Mutating a minibinder against an Armatimonas carboxypeptidase regulatory-like domain-containing protein

The binder covers a patch of strands and adjoining loops where arginine, lysine and aspartate side chains lie beside exposed tyrosines. This surface belongs to a carboxypeptidase regulatory-like domain-containing protein from Armatimonas, and the sequence used here may be just one domain of it.

Target sequence: MVSIKVVSEATGSVVRGSRVVVYSGGNHVQYTDDKGLAHFEDVSPGSHTVYIDGKEKGVLYLSGITPVYI

Starting binder: MKRKYKDFELSPKNRVVYVEFYERKDLEKLLNKVIAKGLLPLILSISIEIDEMTGYPYISFLQETDEDYEEVMRFVIEVLEKMNQ

Predicted starting complex, target first:
Amino acid sequence: MVSIKVVSEATGSVVRGSRVVVYSGGNHVQYTDDKGLAHFEDVSPGSHTVYIDGKEKGVLYLSGITPVYI
Amino acid sequence: MKRKYKDFELSPKNRVVYVEFYERKDLEKLLNKVIAKGLLPLILSISIEIDEMTGYPYISFLQETDEDYEEVMRFVIEVLEKMNQ
Repeated sequence: MVSIKVVSEATGSVVRGSRVVVYSGGNHVQYTDDKGLAHFEDVSPGSHTVYIDGKEKGVLYLSGITPVYI
Repeated sequence: MKRKYKDFELSPKNRVVYVEFYERKDLEKLLNKVIAKGLLPLILSISIEIDEMTGYPYISFLQETDEDYEEVMRFVIEVLEKMNQ
């Protein structure tokens, strides 16, 4: 399992309800919860292509909780 | 094409209703119907984006409570079903 925490650069606050896509043998889609976290049960630690709210963030190394700024 | 929306996703856990359209005009139609139904007070935020992976526009509705999610979700499904007629 890996998790992504979505944080606004402008406010420093977590972002609820963001659509997060992680590529791992296919696209895995999760929405951020009230703590700004998207949990991907079927994604192993490693490098994955990530999209947040339709914007490509590129290939990111994901392990545990990884903060990503939008 | 028979269906005007490309895809939709429901996240009851996070109280999000998401719809991806082939054309922006149909996204705007859904949004206008949601507004006309008086559902805006039930919606915490609305996101309208172009998905860079697919090139298609989408709209998502975030609700604060499970009850608001259920009401918005049911209405959106109703609208999408009528669009396929």

The 85-residue minibinder meets the patch with four strands and their loops. All structures and binding effects here are predicted by computation, and none is measured. Each mutant is compared with the parent sequence, meaning the best design so far. Residues belong to the binder unless marked as the target's.

1. E52I+M53E is strongly disfavored by the calculation. In the parent sequence, loop residue E52 hydrogen-bonds to the backbone of target G54 and E56, while M53 rests against target V21, N27 and Y51. The mutant has no reliable placement. Isoleucine removes a polar side chain and glutamate brings charge to a partly nonpolar patch, so either could be responsible.

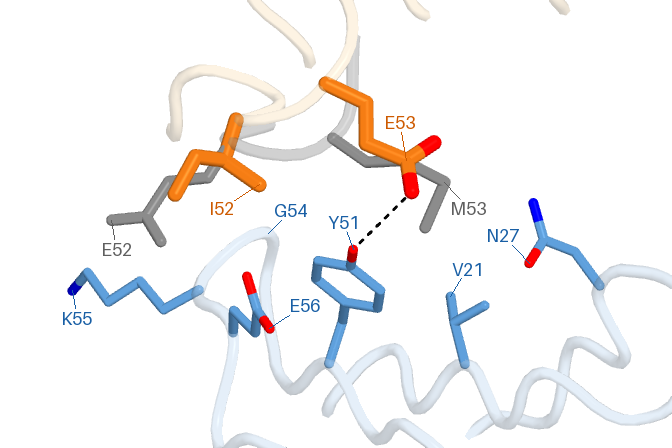
E52I+M53E near target V21, N27, Y51 and G54 to E56, with old side chains gray, new ones orange and target residues blue. The close-ups each come from a single predicted structure, whose polar contacts are dashed; the text follows the consensus of the predictions, so the two can differ.

2. E9F+M53L is predicted to bind far more weakly, and its position on the target is uncertain. E9, on the first strand, forms a salt bridge with target R19 and a hydrogen bond to target Y31. Phenylalanine can supply neither, though branched leucine may also fit less well than flexible methionine.

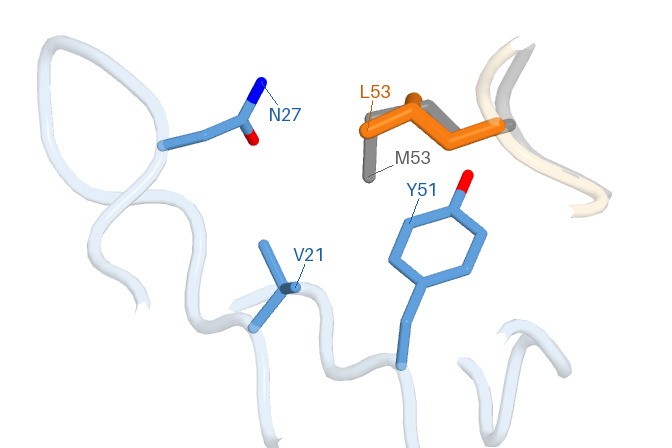
M53L beside target V21, N27 and Y51.

3. The calculation heavily disfavors E9W+M53I and finds no convincing bound arrangement. Tryptophan adds bulk and removes the charge that pairs with target R19, while isoleucine reshapes the side chain facing target Y51. The two effects cannot be separated.

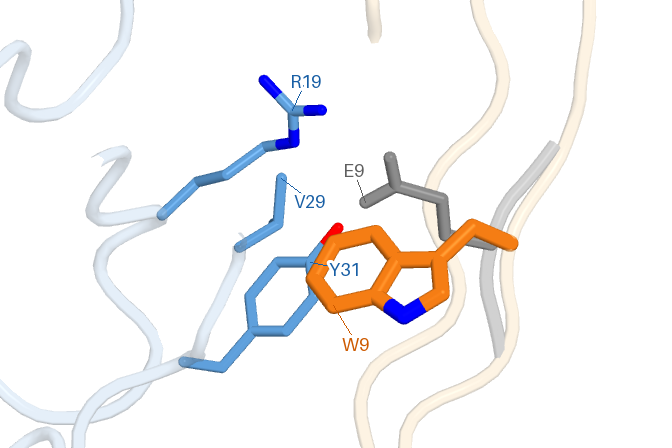
E9W laid onto the parent's pose, with target R19, V29 and Y31.

4. With E9Y+E49R+D51K, predicted binding is much weaker. On the third strand of the parent sequence, E49 pairs with target K55, and D51 joins E9 at target R19. The mutant, which cannot be placed reliably, loses these acids and probably sets positive charges against a positive surface.

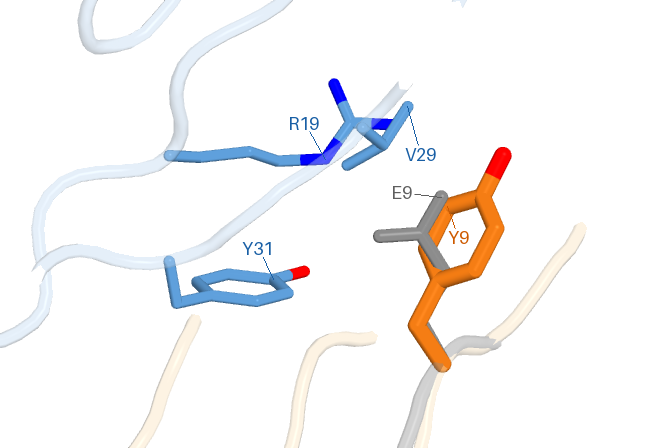
E9Y superimposed on the parent's pose, near target R19, V29 and Y31.

5. N14D+L44M is disfavored by a wide margin. Loop residue N14 lies against target Y31 and hydrogen-bonds to its backbone, whereas L44 only grazes target R16. No dependable complex emerges. Aspartate lacks the hydrogen-bond donor of asparagine, a possible cause, but the methionine may contribute.

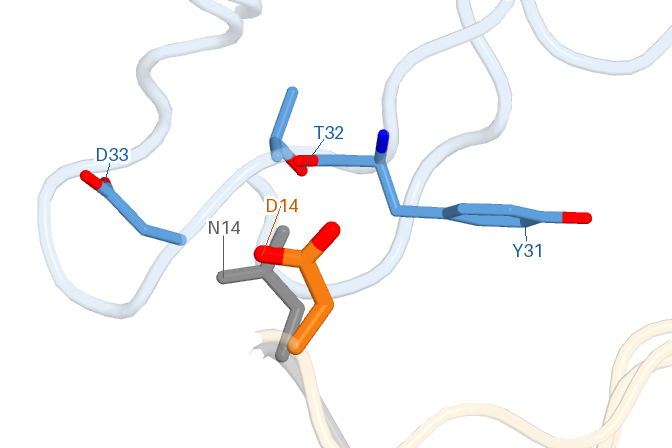
N14D overlaid on the parent's pose, with target Y31, T32 and D33.

6. S11D+T65K is predicted to bind more tightly. On the first strand, D11 sits against target Y31 as serine does, and loop position 65 makes no lasting contact before or after. The contacts do not explain the gain. Both mutations enter the parent sequence.

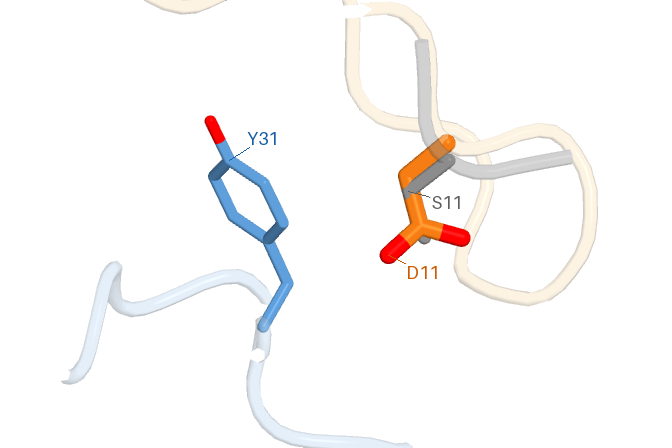
S11D next to target Y31.

7. For E9N+L44M+L62Y, the calculation predicts far weaker binding and leaves the complex unresolved. L62, on the fourth strand, fits against target R16 and G17, where tyrosine may be too large. Asparagine also gives up the charge of E9, and L44M again alters a marginal contact, so no single cause stands out.

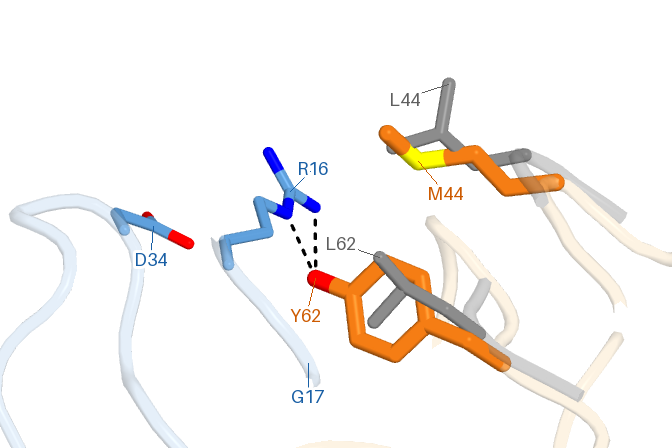
L62Y and L44M near target R16, G17 and D34.

8. R15K+V16G+E64R is sharply disfavored. In the parent sequence, R15 pairs with target D34, V16 leans on target Y31, and E64 pairs with target R16. The mutant's contacts are uncertain. Lysine preserves the charge, but glycine removes packing and may loosen the second strand, and R64 could repel target R16.

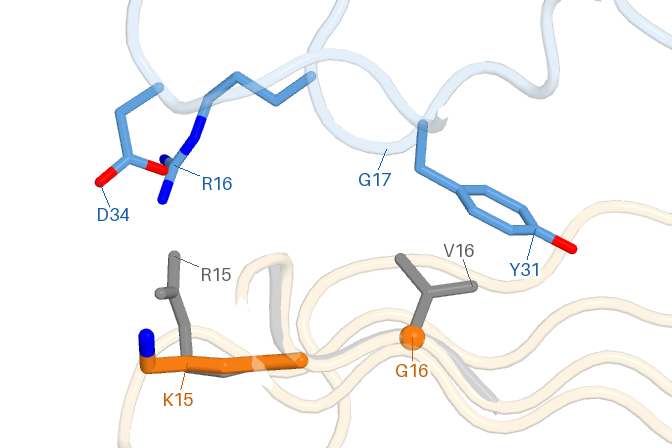
R15K and V16G laid onto the parent's pose, with target R16, G17, Y31 and D34.

9. Y18E+E52T is expected to bind much more weakly, with no trustworthy docking. The Y18 ring, on the second strand, lies against target R19 and Y31, and glutamate probably cannot replace that broad surface. Threonine may also be too short to reproduce the contacts of E52 along target G54 to E56.

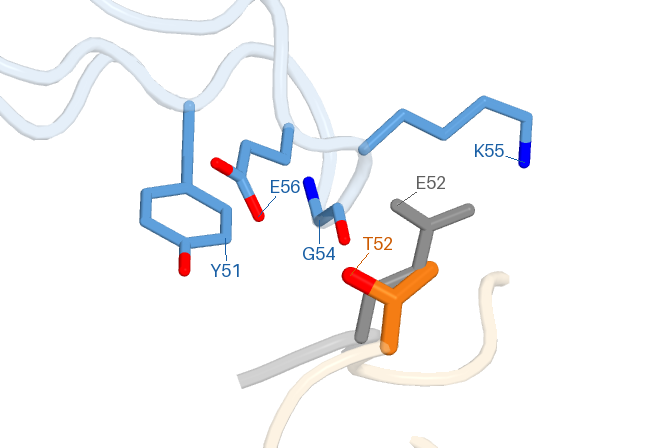
E52T superimposed on the parent's pose, beside target Y51, G54, K55 and E56.

10. The calculation strongly disfavors N14W+E64Y. N14 is tucked against target Y31 and D33, where tryptophan may not fit, and tyrosine cannot maintain the E64 salt bridge to target R16. Both explanations are inferences, since the mutant has no credible bound model.

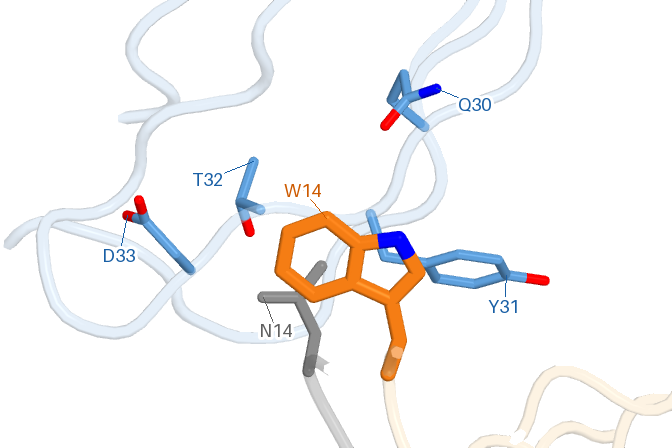
N14W near target Q30, Y31, T32 and D33.

11. D51Y is predicted to bind far more weakly. In the current parent sequence, D51 only brushes target R19 and G54, yet this mutation alone leaves the binder without a reliable placement. An aromatic ring may crowd the site, or the negative charge near target R19 may help even without a steady salt bridge.

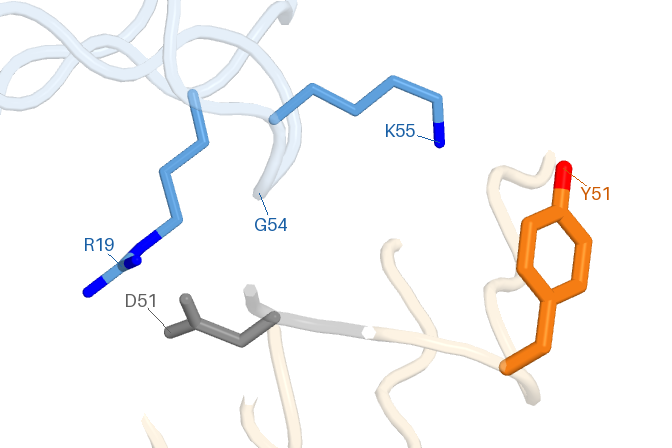
D51Y overlaid on the parent's pose, with target R19, G54 and K55.

12. E9Y+Y58Q is heavily disfavored, and its bound geometry is unclear. Y58, on the fourth strand, rests on target D53 and hydrogen-bonds to the backbone of target D53 and G54. Glutamine removes that ring. Every mutant lacking E9 fares badly, which suggests that the acid matters, although each carries other mutations too.

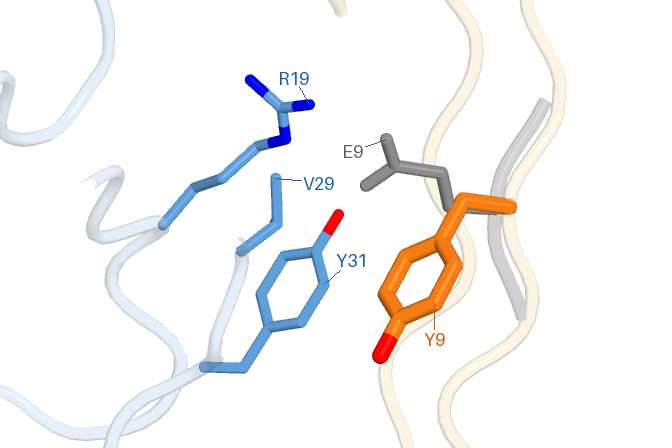
E9Y laid onto the parent's pose, beside target R19, V29 and Y31.

13. S45R+Y58W is favored by the calculation. S45, on the third strand, has no persistent contact, but the longer arginine hydrogen-bonds to the backbone of target R16. W58 stays against target D53 while losing the tyrosine's hydrogen bonds, and V16 gains contact with target G17. The added reach, the larger ring or both may help, and both mutations are carried forward.

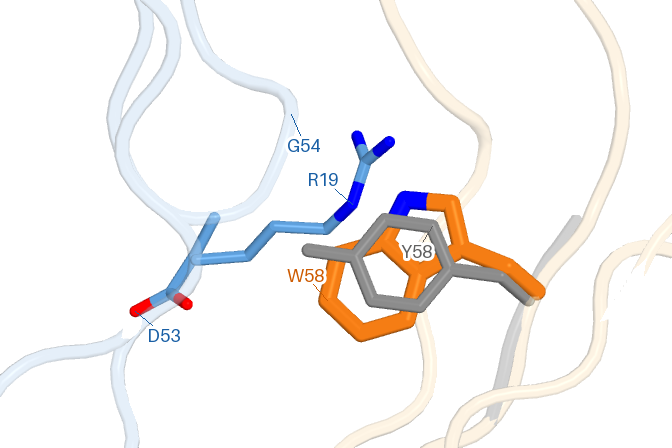
Y58W with target R19, D53 and G54.

14. E49G tightens predicted binding. The salt bridge to target K55 disappears, and glycine makes no stable contact in its place. Elsewhere, Y18 regains contact with target Y31 and D51 pairs again with target R19. Removing the side chain may let the sheet settle more comfortably on the target. E49G joins the parent sequence.

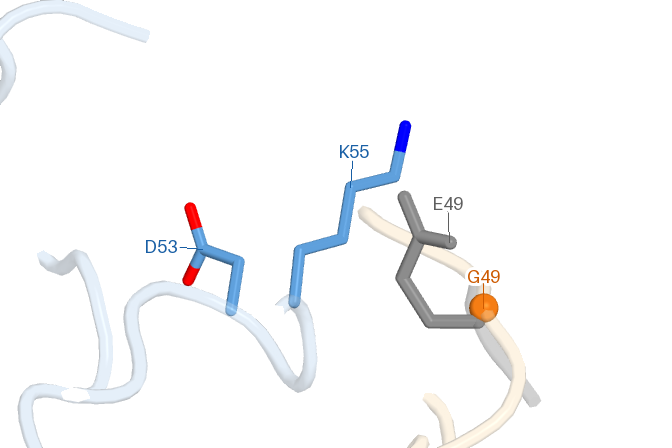
E49G near target D53 and K55.

15. The calculation favors D7N+V17I+E23K. None of the original residues holds a contact with the target, and of their replacements only N7 lightly meets target R19. N14 stops packing against target Y31 and the D51 salt bridge is lost, so the contacts leave the improvement unexplained. All three mutations are kept.

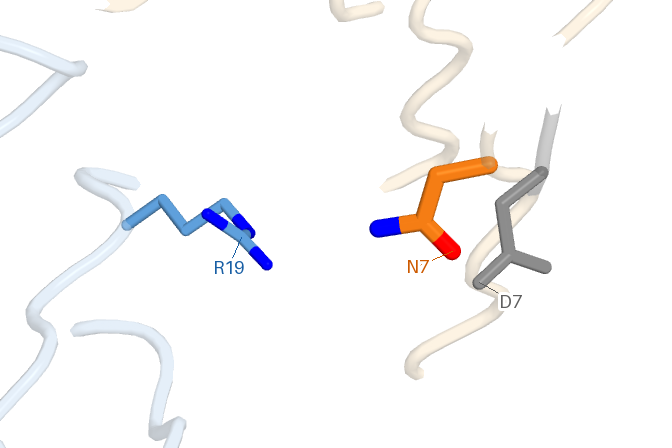
D7N beside target R19.

16. K65T leaves predicted binding about the same. Neither residue engages the target steadily, and the D51 salt bridge to target R19 returns without evident benefit. This reversal hints that S11D supplies the gain in mutant 6, although the surrounding sequence now differs. The parent sequence retains K65.

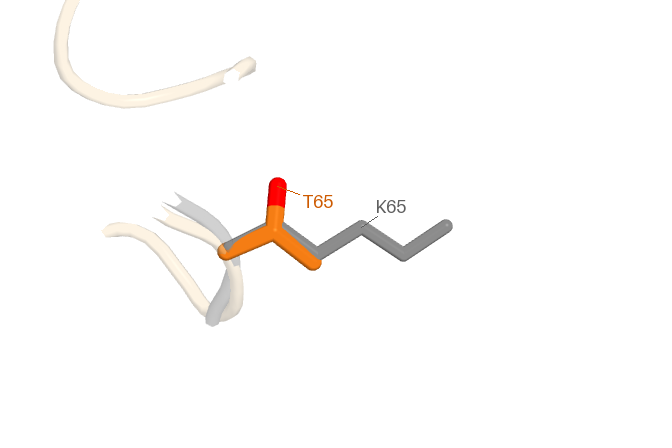
K65T, with no target residue close enough to draw.

17. E52L is predicted to bind more weakly. Leucine keeps the backbone-to-backbone hydrogen bond with target G54 and still touches target K55, but loses the packing on target G54 and the hydrogen bond to the target E56 backbone. A long polar side chain seems to suit this edge, consistent with the mutants carrying isoleucine or threonine here. E52 stays.

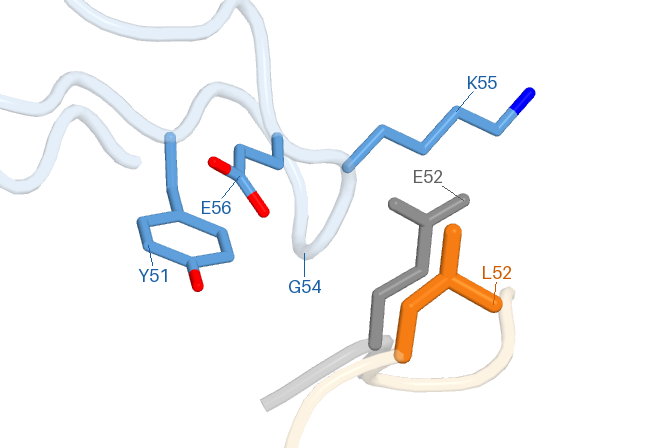
E52L with target Y51, G54, K55 and E56.

The best design is mutant 15, which carries D7N+S11D+V17I+E23K+S45R+E49G+Y58W+T65K. The calculation strongly favors it over the starting binder and models its interface with confidence.

Final sequence: MKRKYKNFELDPKNRVIYVEFYKRKDLEKLLNKVIAKGLLPLILRISIGIDEMTGYPWISFLQEKDEDYEEVMRFVIEVLEKMNQ

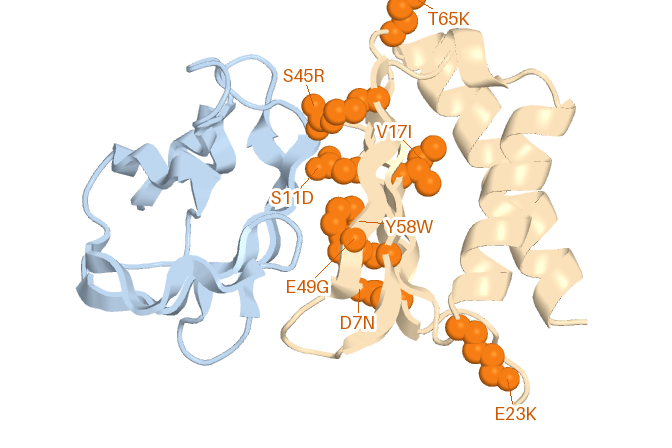
The final complex, with the target pale blue, the binder pale orange and side chains that differ from the start as orange spheres.

Against this target, the predictions favor acids facing the arginines, with E9 at target R19 and E64 at target R16. Around target Y31, they favor a design with compact polar residues at 11 and 14 and packing from V16 and Y18. Along the target's stretch from Y51 to E56, they favor glutamate at 52, methionine at 53 and an aromatic ring at 58. Near target R16, the favored design has leucine at 62 and an arginine at 45 that reaches the backbone.

Most of these preferences come from combined mutations. The clearest single-position evidence supports D51 over tyrosine, E52 over leucine, and G49 over glutamate, even at the cost of a salt bridge. The predictions argue against bulky aromatics at 9, 14 or 51, and against replacing the acids that face the target's arginines with positive residues.